Designing a nanobody against TsaE

The target is the tRNA threonylcarbamoyladenosine biosynthesis protein TsaE from Gemmatimonadota.

Target sequence: MTEGELRDWGRRFGRSAHAPLLVTIAGELGAGKTTLVQALCAGYGVTEEVTSPTFALVHEYQAPRSPVHHLDLYRLERPDQLDEIGWDELVSARAVVLVEWPERAGDRLPAGHVTLSLQHLPDDPGRRLLYAGWHP

Starting nanobody, numbered sequentially along the chain: QVQLVESGGGLVQPGRSLRLSCAASGYSIRRYIMAWYRQAPGKQRELVASISSGGSTNYADSVKGRFTISRDNGKNTVYLQMNSLKPEDTAVYYCNVRFSRYWGQGTQVTVSS

Co-folded model of the target and the binder:
């Protein structure tokens, strides 16, 4: 999947999404997570700039069907730190919730979410593998 | 680092008004949900009002119709207009970035005759 194909996929996914929805986005640094998040948000109707947040500060974007909450757990040291930001309320909100670096949350991810994962292709730096699934 | 500084508290008579300000520094508040909480002596901290990044507001039942939260993203500031103050509104008022660890130091509001 090229960058352009990744953006097209993300927009289609965003157009079909309905709140509440939790989406996790995994992948190595530089794997295209920001591109995928931006495309998903654009498809969902976000018109403002989408930038990488931090664990400590959840970004909120406006869209016609619901808000989008966007956070990045890269700097999360321990899963129990999620209690400090009201994690349980955040992930159950009537919104689309986008979580980058979800593995840092350990078992604090609720059941019933979409899992997206991006991997580099070793022999093709211009392409990515996107895995999409449902975690019951 | 985000820093939040509340101001505008004080001692006022019942029925009067106060306007609280929360000045933020370190980051633009444009993309965040901002909130006012209060804590009276011996009680738990409670949500008073919140305002989304798009300007949608929510209020505790005890303050609806009397308090108004607003934001000025250009000044990086959040306000709480408190009208028709009652003795029950006496508390320390805190500014907070929702879903974060960032809290202001608080400003005391005392409503007494």

Every structure and every effect on binding described here comes from computation, not from a laboratory measurement.

Does the S52->F mutant gain or lose affinity relative to the starting design? Prediction: it loses affinity. The binder's S52, in CDR2, only grazes the target's strand residues E60 and Q62. The mutant cannot be placed with confidence, so any reason is an inference, but a bulky ring may fit poorly beside these polar side chains.

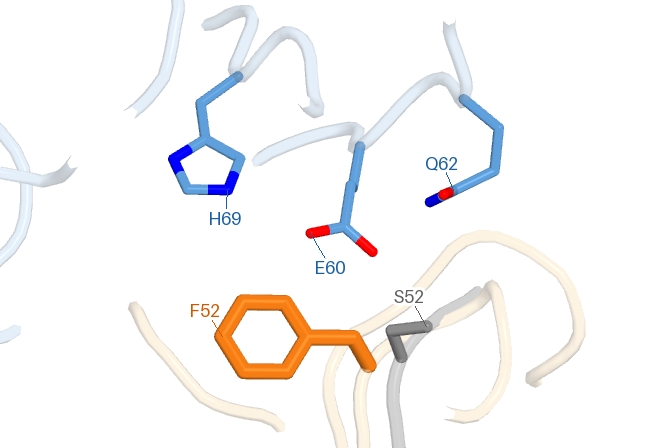
S52->F near target E60, Q62 and H69, with the old side chain gray, the new one orange and target residues blue. Each close-up shows one of several predicted models, with close polar atoms joined by dashes; the text counts only contacts that most of the models share.

Could S100->I strengthen binding? Prediction: no, it likely weakens it greatly. S100, in CDR3, lies lightly against the target's A56, L57, E84 and I85. Those partly hydrophobic neighbors might seem to invite isoleucine, yet no reliable pose emerges. Perhaps the loop's shape depends on serine here.

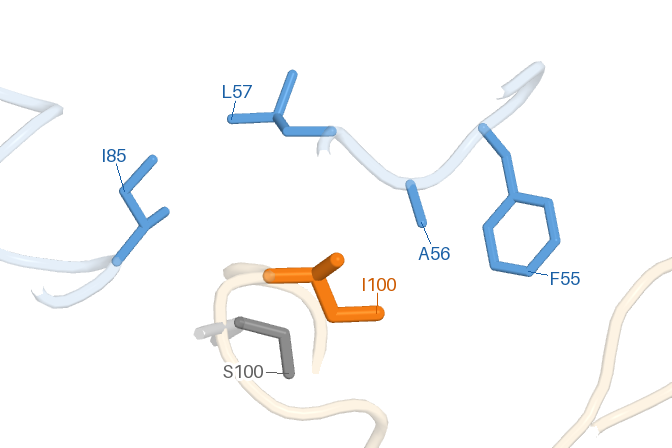
S100->I with target F55, A56, L57 and I85.

Does I33->Y leave binding unchanged? Prediction: no, binding goes down. I33, in CDR1, rests against the target's E60. The mutant's position is uncertain, though tyrosine may be too long for a space that compact isoleucine fills.

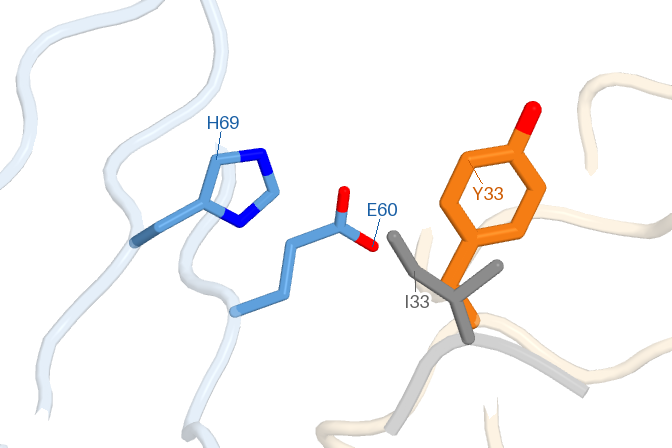
I33->Y with target E60 and H69.

Does F99->L raise, lower or preserve binding? Prediction: it lowers it. F99, in CDR3, sits against the target's V58 and the helical residues E89 and L90. Leucine keeps the hydrophobic character but gives no dependable pose, suggesting that this patch prefers a broad, flat ring.

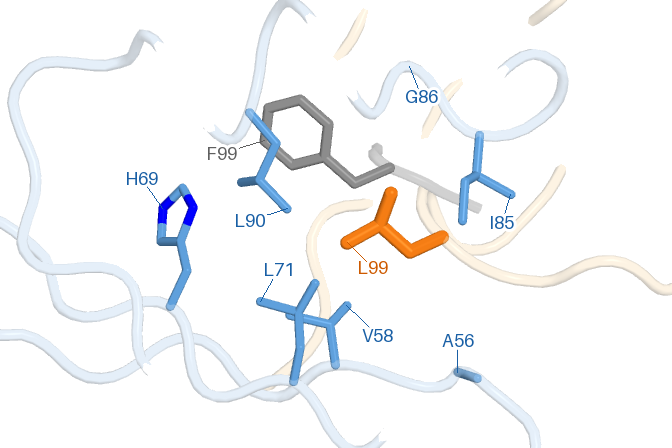
F99->L with nearby target residues including V58, I85 and L90.

Does S100->M gain or lose affinity against the incumbent, still the starting design? Prediction: it loses affinity, though less than with isoleucine. Unbranched methionine might adapt more easily beside the target's A56 and L57, but its placement is also unresolved. Flexibility apparently does not make it a substitute for serine.

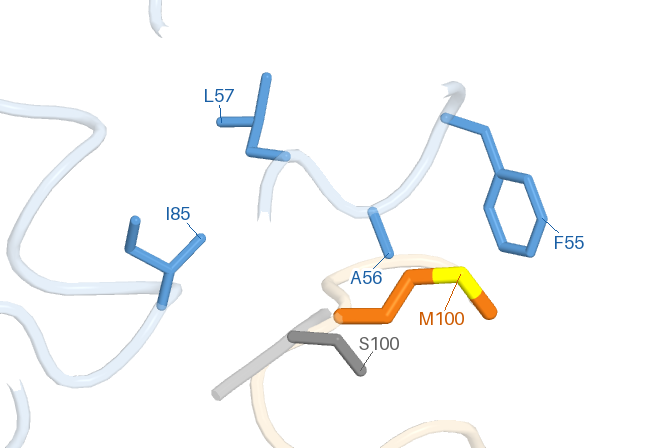
S100->M with target F55, A56, L57 and I85.

Could R98->Q boost affinity? Prediction: no, it likely reduces it. R98, in CDR3, forms a salt bridge with the target's E89. Glutamine can donate hydrogen bonds but has no charge to pair with a carboxylate. That probably explains the loss, although the mutant's own contacts remain unknown.

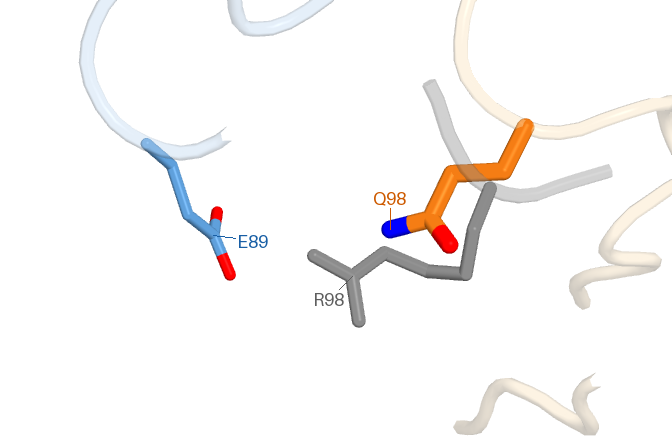
R98->Q with target E89.

Is binding unchanged by F99->W? Prediction: yes, it stays about level. Tryptophan keeps phenylalanine's contacts with the target's V58, E89 and L90, and also reaches H69 and G86. The site seems to accept a larger aromatic ring, but the extra contacts bring no clear benefit, and F99 stays.

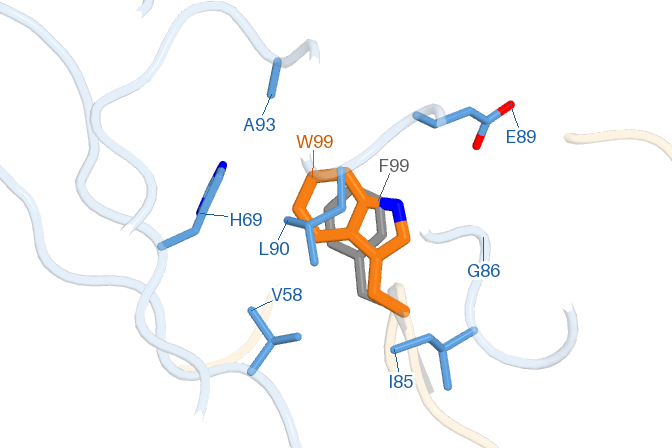
F99->W with nearby target residues including V58, H69, G86, E89 and L90.

Does R31->D raise, lower or preserve binding? Prediction: it lowers it. R31, in CDR1, forms a salt bridge with the target's E48, hydrogen bonds to the backbones of E49 and E60, and lies against H59 and Y61. The mutant finds no convincing pose. Aspartate is probably too short for that packing, and it brings a negative charge close to several glutamates.

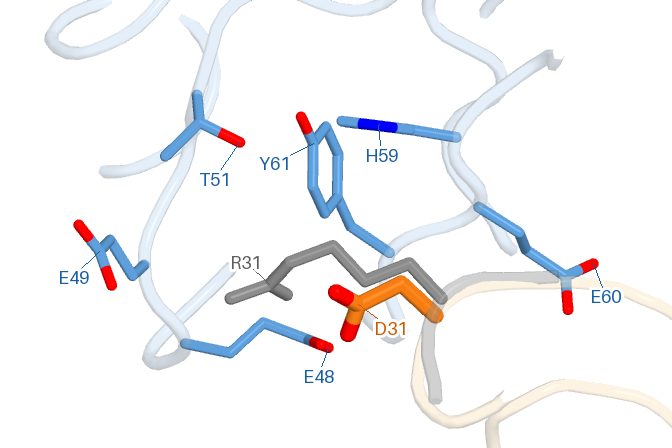
R31->D laid onto the earlier design's pose, with target residues including E48, E49, H59, E60 and Y61.

Does the F99->R mutant gain or lose affinity? Prediction: it loses affinity. Arginine could in principle pair with the target's E89, but no trustworthy arrangement supports that. A flexible, charged side chain presumably covers the target's V58 and L90 less well than an aromatic ring.

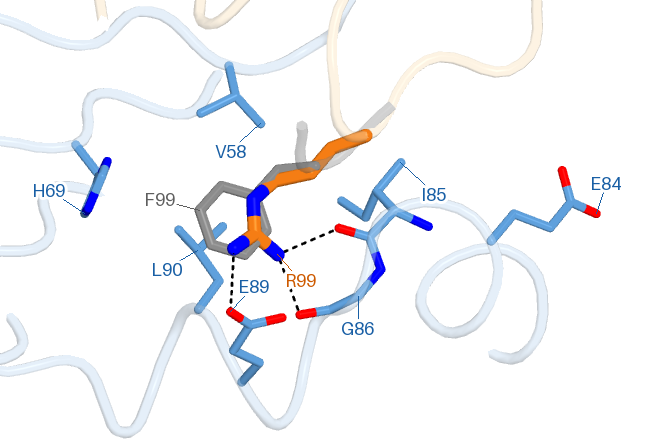
F99->R with nearby target residues including V58, E84, E89 and L90.

Could Y102->K improve binding? Prediction: no, it likely weakens it. Y102, at the end of CDR3, leans on the target's loop residues A56 and L57. Where the mutant would sit is unclear, but lysine offers these nonpolar residues a slender chain and a charge in place of a broad ring.

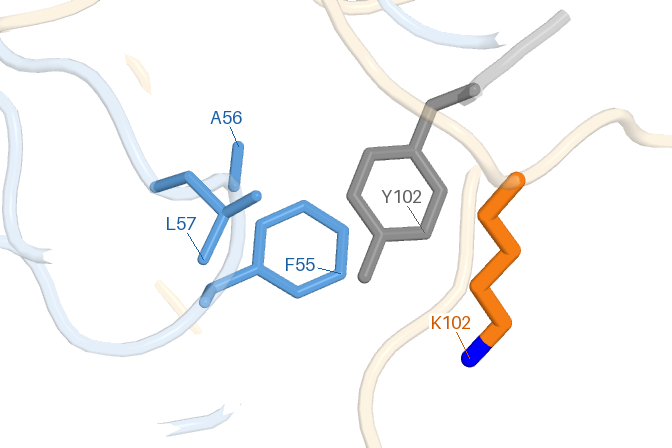
Y102->K with target F55, A56 and L57.

Does S53->L leave binding as it is? Prediction: no, binding falls. S53, in CDR2, hydrogen bonds to the target's E60 and Q62, and its backbone also bonds to E60. Leucine has no hydroxyl and takes more room. Either difference could matter, and without a settled pose they cannot be separated.

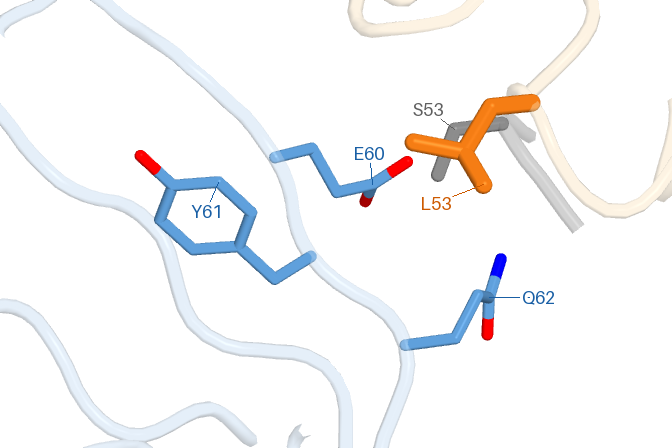
S53->L with target E60, Y61 and Q62.

Does R98->N raise, lower or preserve binding? Prediction: it lowers it sharply. Like glutamine, asparagine gives up the salt bridge to the target's E89 and leaves the complex poorly defined. It is shorter still, so the larger loss suggests that reach matters along with charge.

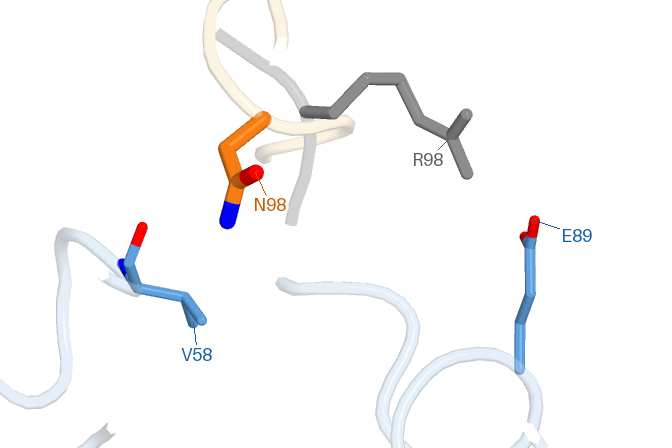
R98->N laid onto the earlier design's pose, with target V58 and E89.

Does S100->Y gain or lose affinity relative to the incumbent? Prediction: it loses affinity. Tyrosine retains a hydroxyl but carries it far from the backbone on a large ring. No firm pose results, and that ring may not fit where serine brushes the target's L57 and I85.

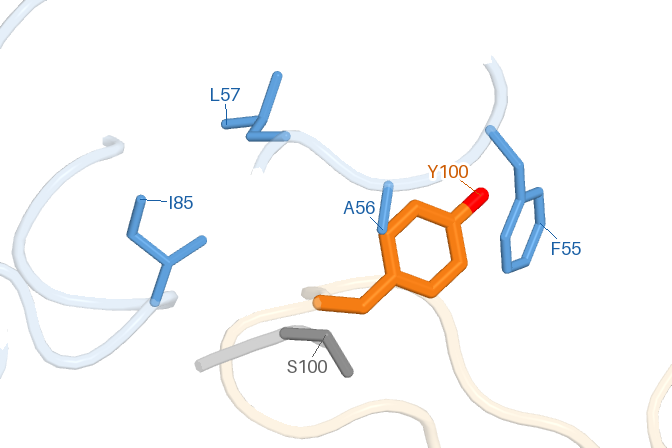
S100->Y with target F55, A56, L57 and I85.

Could R31->Y boost affinity? Prediction: yes, it likely does. The salt bridge to the target's E48 disappears, while the hydrogen bonds to the backbones of E49 and E60 and the packing against H59 and Y61 survive. No new partner accounts for the gain, though a rigid ring may suit those two aromatic residues better than flexible arginine does. Positive charge appears dispensable here, and the Y31 mutant becomes the incumbent.

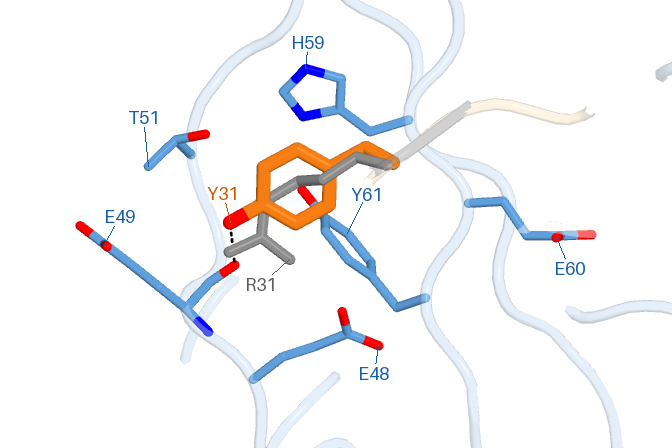
R31->Y with target residues including E48, E49, H59, E60 and Y61.

Does T57->A leave the incumbent's binding unchanged? Prediction: yes, essentially unchanged. The binder's position 57, in CDR2, makes no lasting contact with the target as either threonine or alanine. Elsewhere, the binder's F99 picks up a contact with the target's G86, to no evident advantage. The substitution is not carried forward.

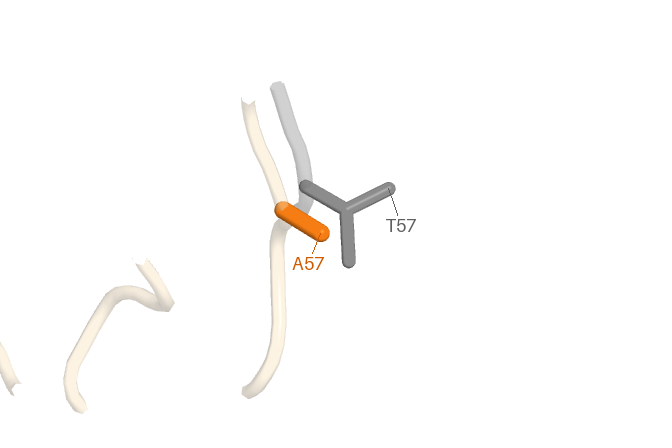
T57->A, with no target residue close enough to be drawn.

Does S100->G raise, lower or preserve binding? Prediction: it lowers it greatly. Glycine removes the side chain that skims the target's A56, L57, E84 and I85, and the pose becomes uncertain. Since both larger and smaller residues fare worse, crowding cannot be the whole story. Serine may help hold CDR3 in shape, a role its faint target contacts would not reveal.

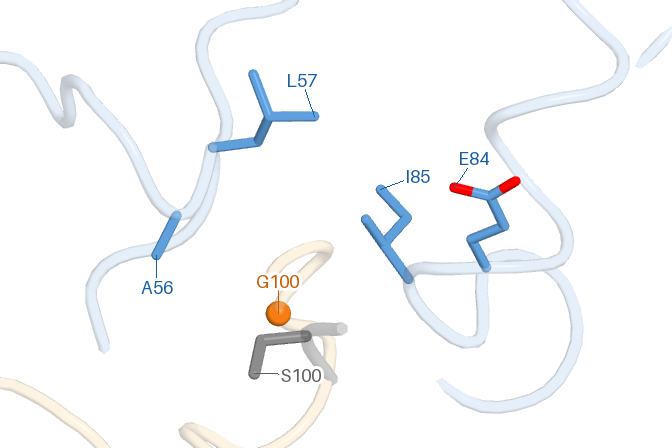
S100->G with target A56, L57, E84 and I85.

Does the Y102->P mutant gain or lose affinity? Prediction: it suffers a large loss. Proline removes the aromatic ring that meets the target's A56 and L57, and the mutant has no reliable placement. It also restricts the backbone and lacks an amide hydrogen, which may explain why the penalty exceeds that of lysine.

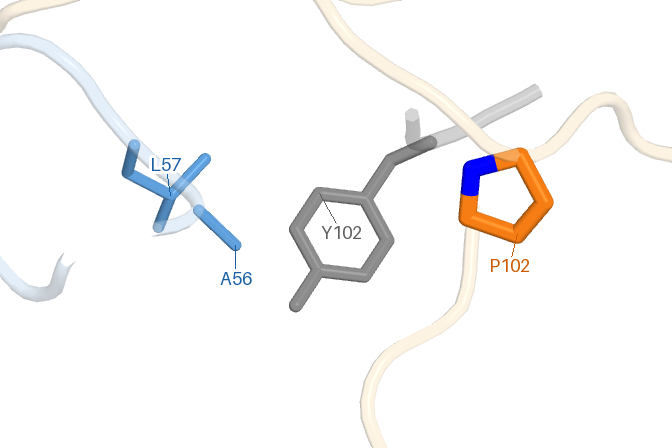
Y102->P laid onto the earlier design's pose, with target A56 and L57.

Could Y32->L strengthen binding? Prediction: yes, likely by a large margin. In the incumbent, Y32 of CDR1 presses against the target's L57, V58 and H59 and hydrogen bonds to H59. Leucine only grazes V58 and H59, but other contacts shift. The binder's Y27 now hydrogen bonds to the target's H59, its Y31 gains packing against E48, and its Y102 loses contact with A56. The smaller side chain may let neighboring CDR1 residues settle more favorably, although the contacts alone do not establish the cause. This mutant becomes the incumbent.

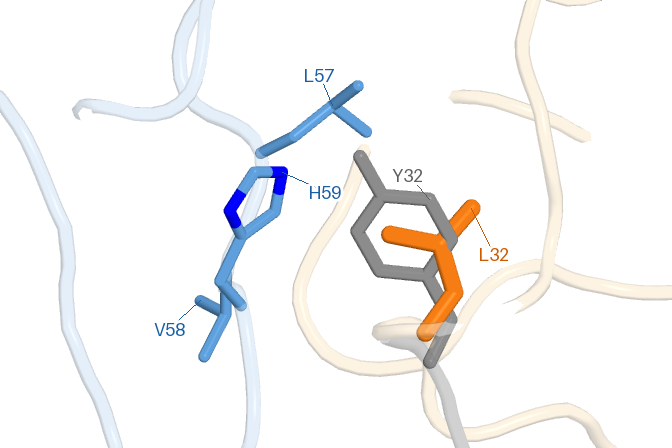
Y32->L with target L57, V58 and H59.

The best design overall carries R31->Y + Y32->L. It is predicted to bind far better than the starting nanobody, with moderate confidence in the modelled interface.

Final sequence: QVQLVESGGGLVQPGRSLRLSCAASGYSIRYLIMAWYRQAPGKQRELVASISSGGSTNYADSVKGRFTISRDNGKNTVYLQMNSLKPEDTAVYYCNVRFSRYWGQGTQVTVSS

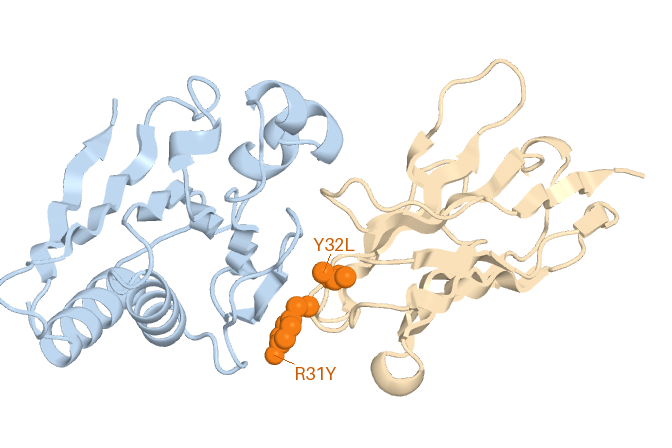
The whole final complex, with the target pale blue, the binder pale orange and the side chains that differ from the start shown as orange spheres.

What, then, does this target want from a binder? Along the target's strand from H59 to Q62, the predictions favor tyrosine at binder position 31, lying against H59 and Y61, and leucine at 32, with Y27 supplying a hydrogen bond to H59. They also favor keeping compact I33 against the target's E60, and small, polar S53 bonded to E60 and Q62.

In CDR3, the predictions favor a long, positive side chain at 98 for the target's E89, an aromatic ring at 99 for V58 and L90, and serine at 100 despite its slight contacts. Tyrosine is preferred at 102, where it joins the binder's V2 and Y27 around the target's L57. The changes to avoid are aspartate at 31, bulky residues at 33, 52 or 53, shorter neutral residues at 98, leucine or arginine at 99, any of the tested replacements for S100, and lysine or proline at 102.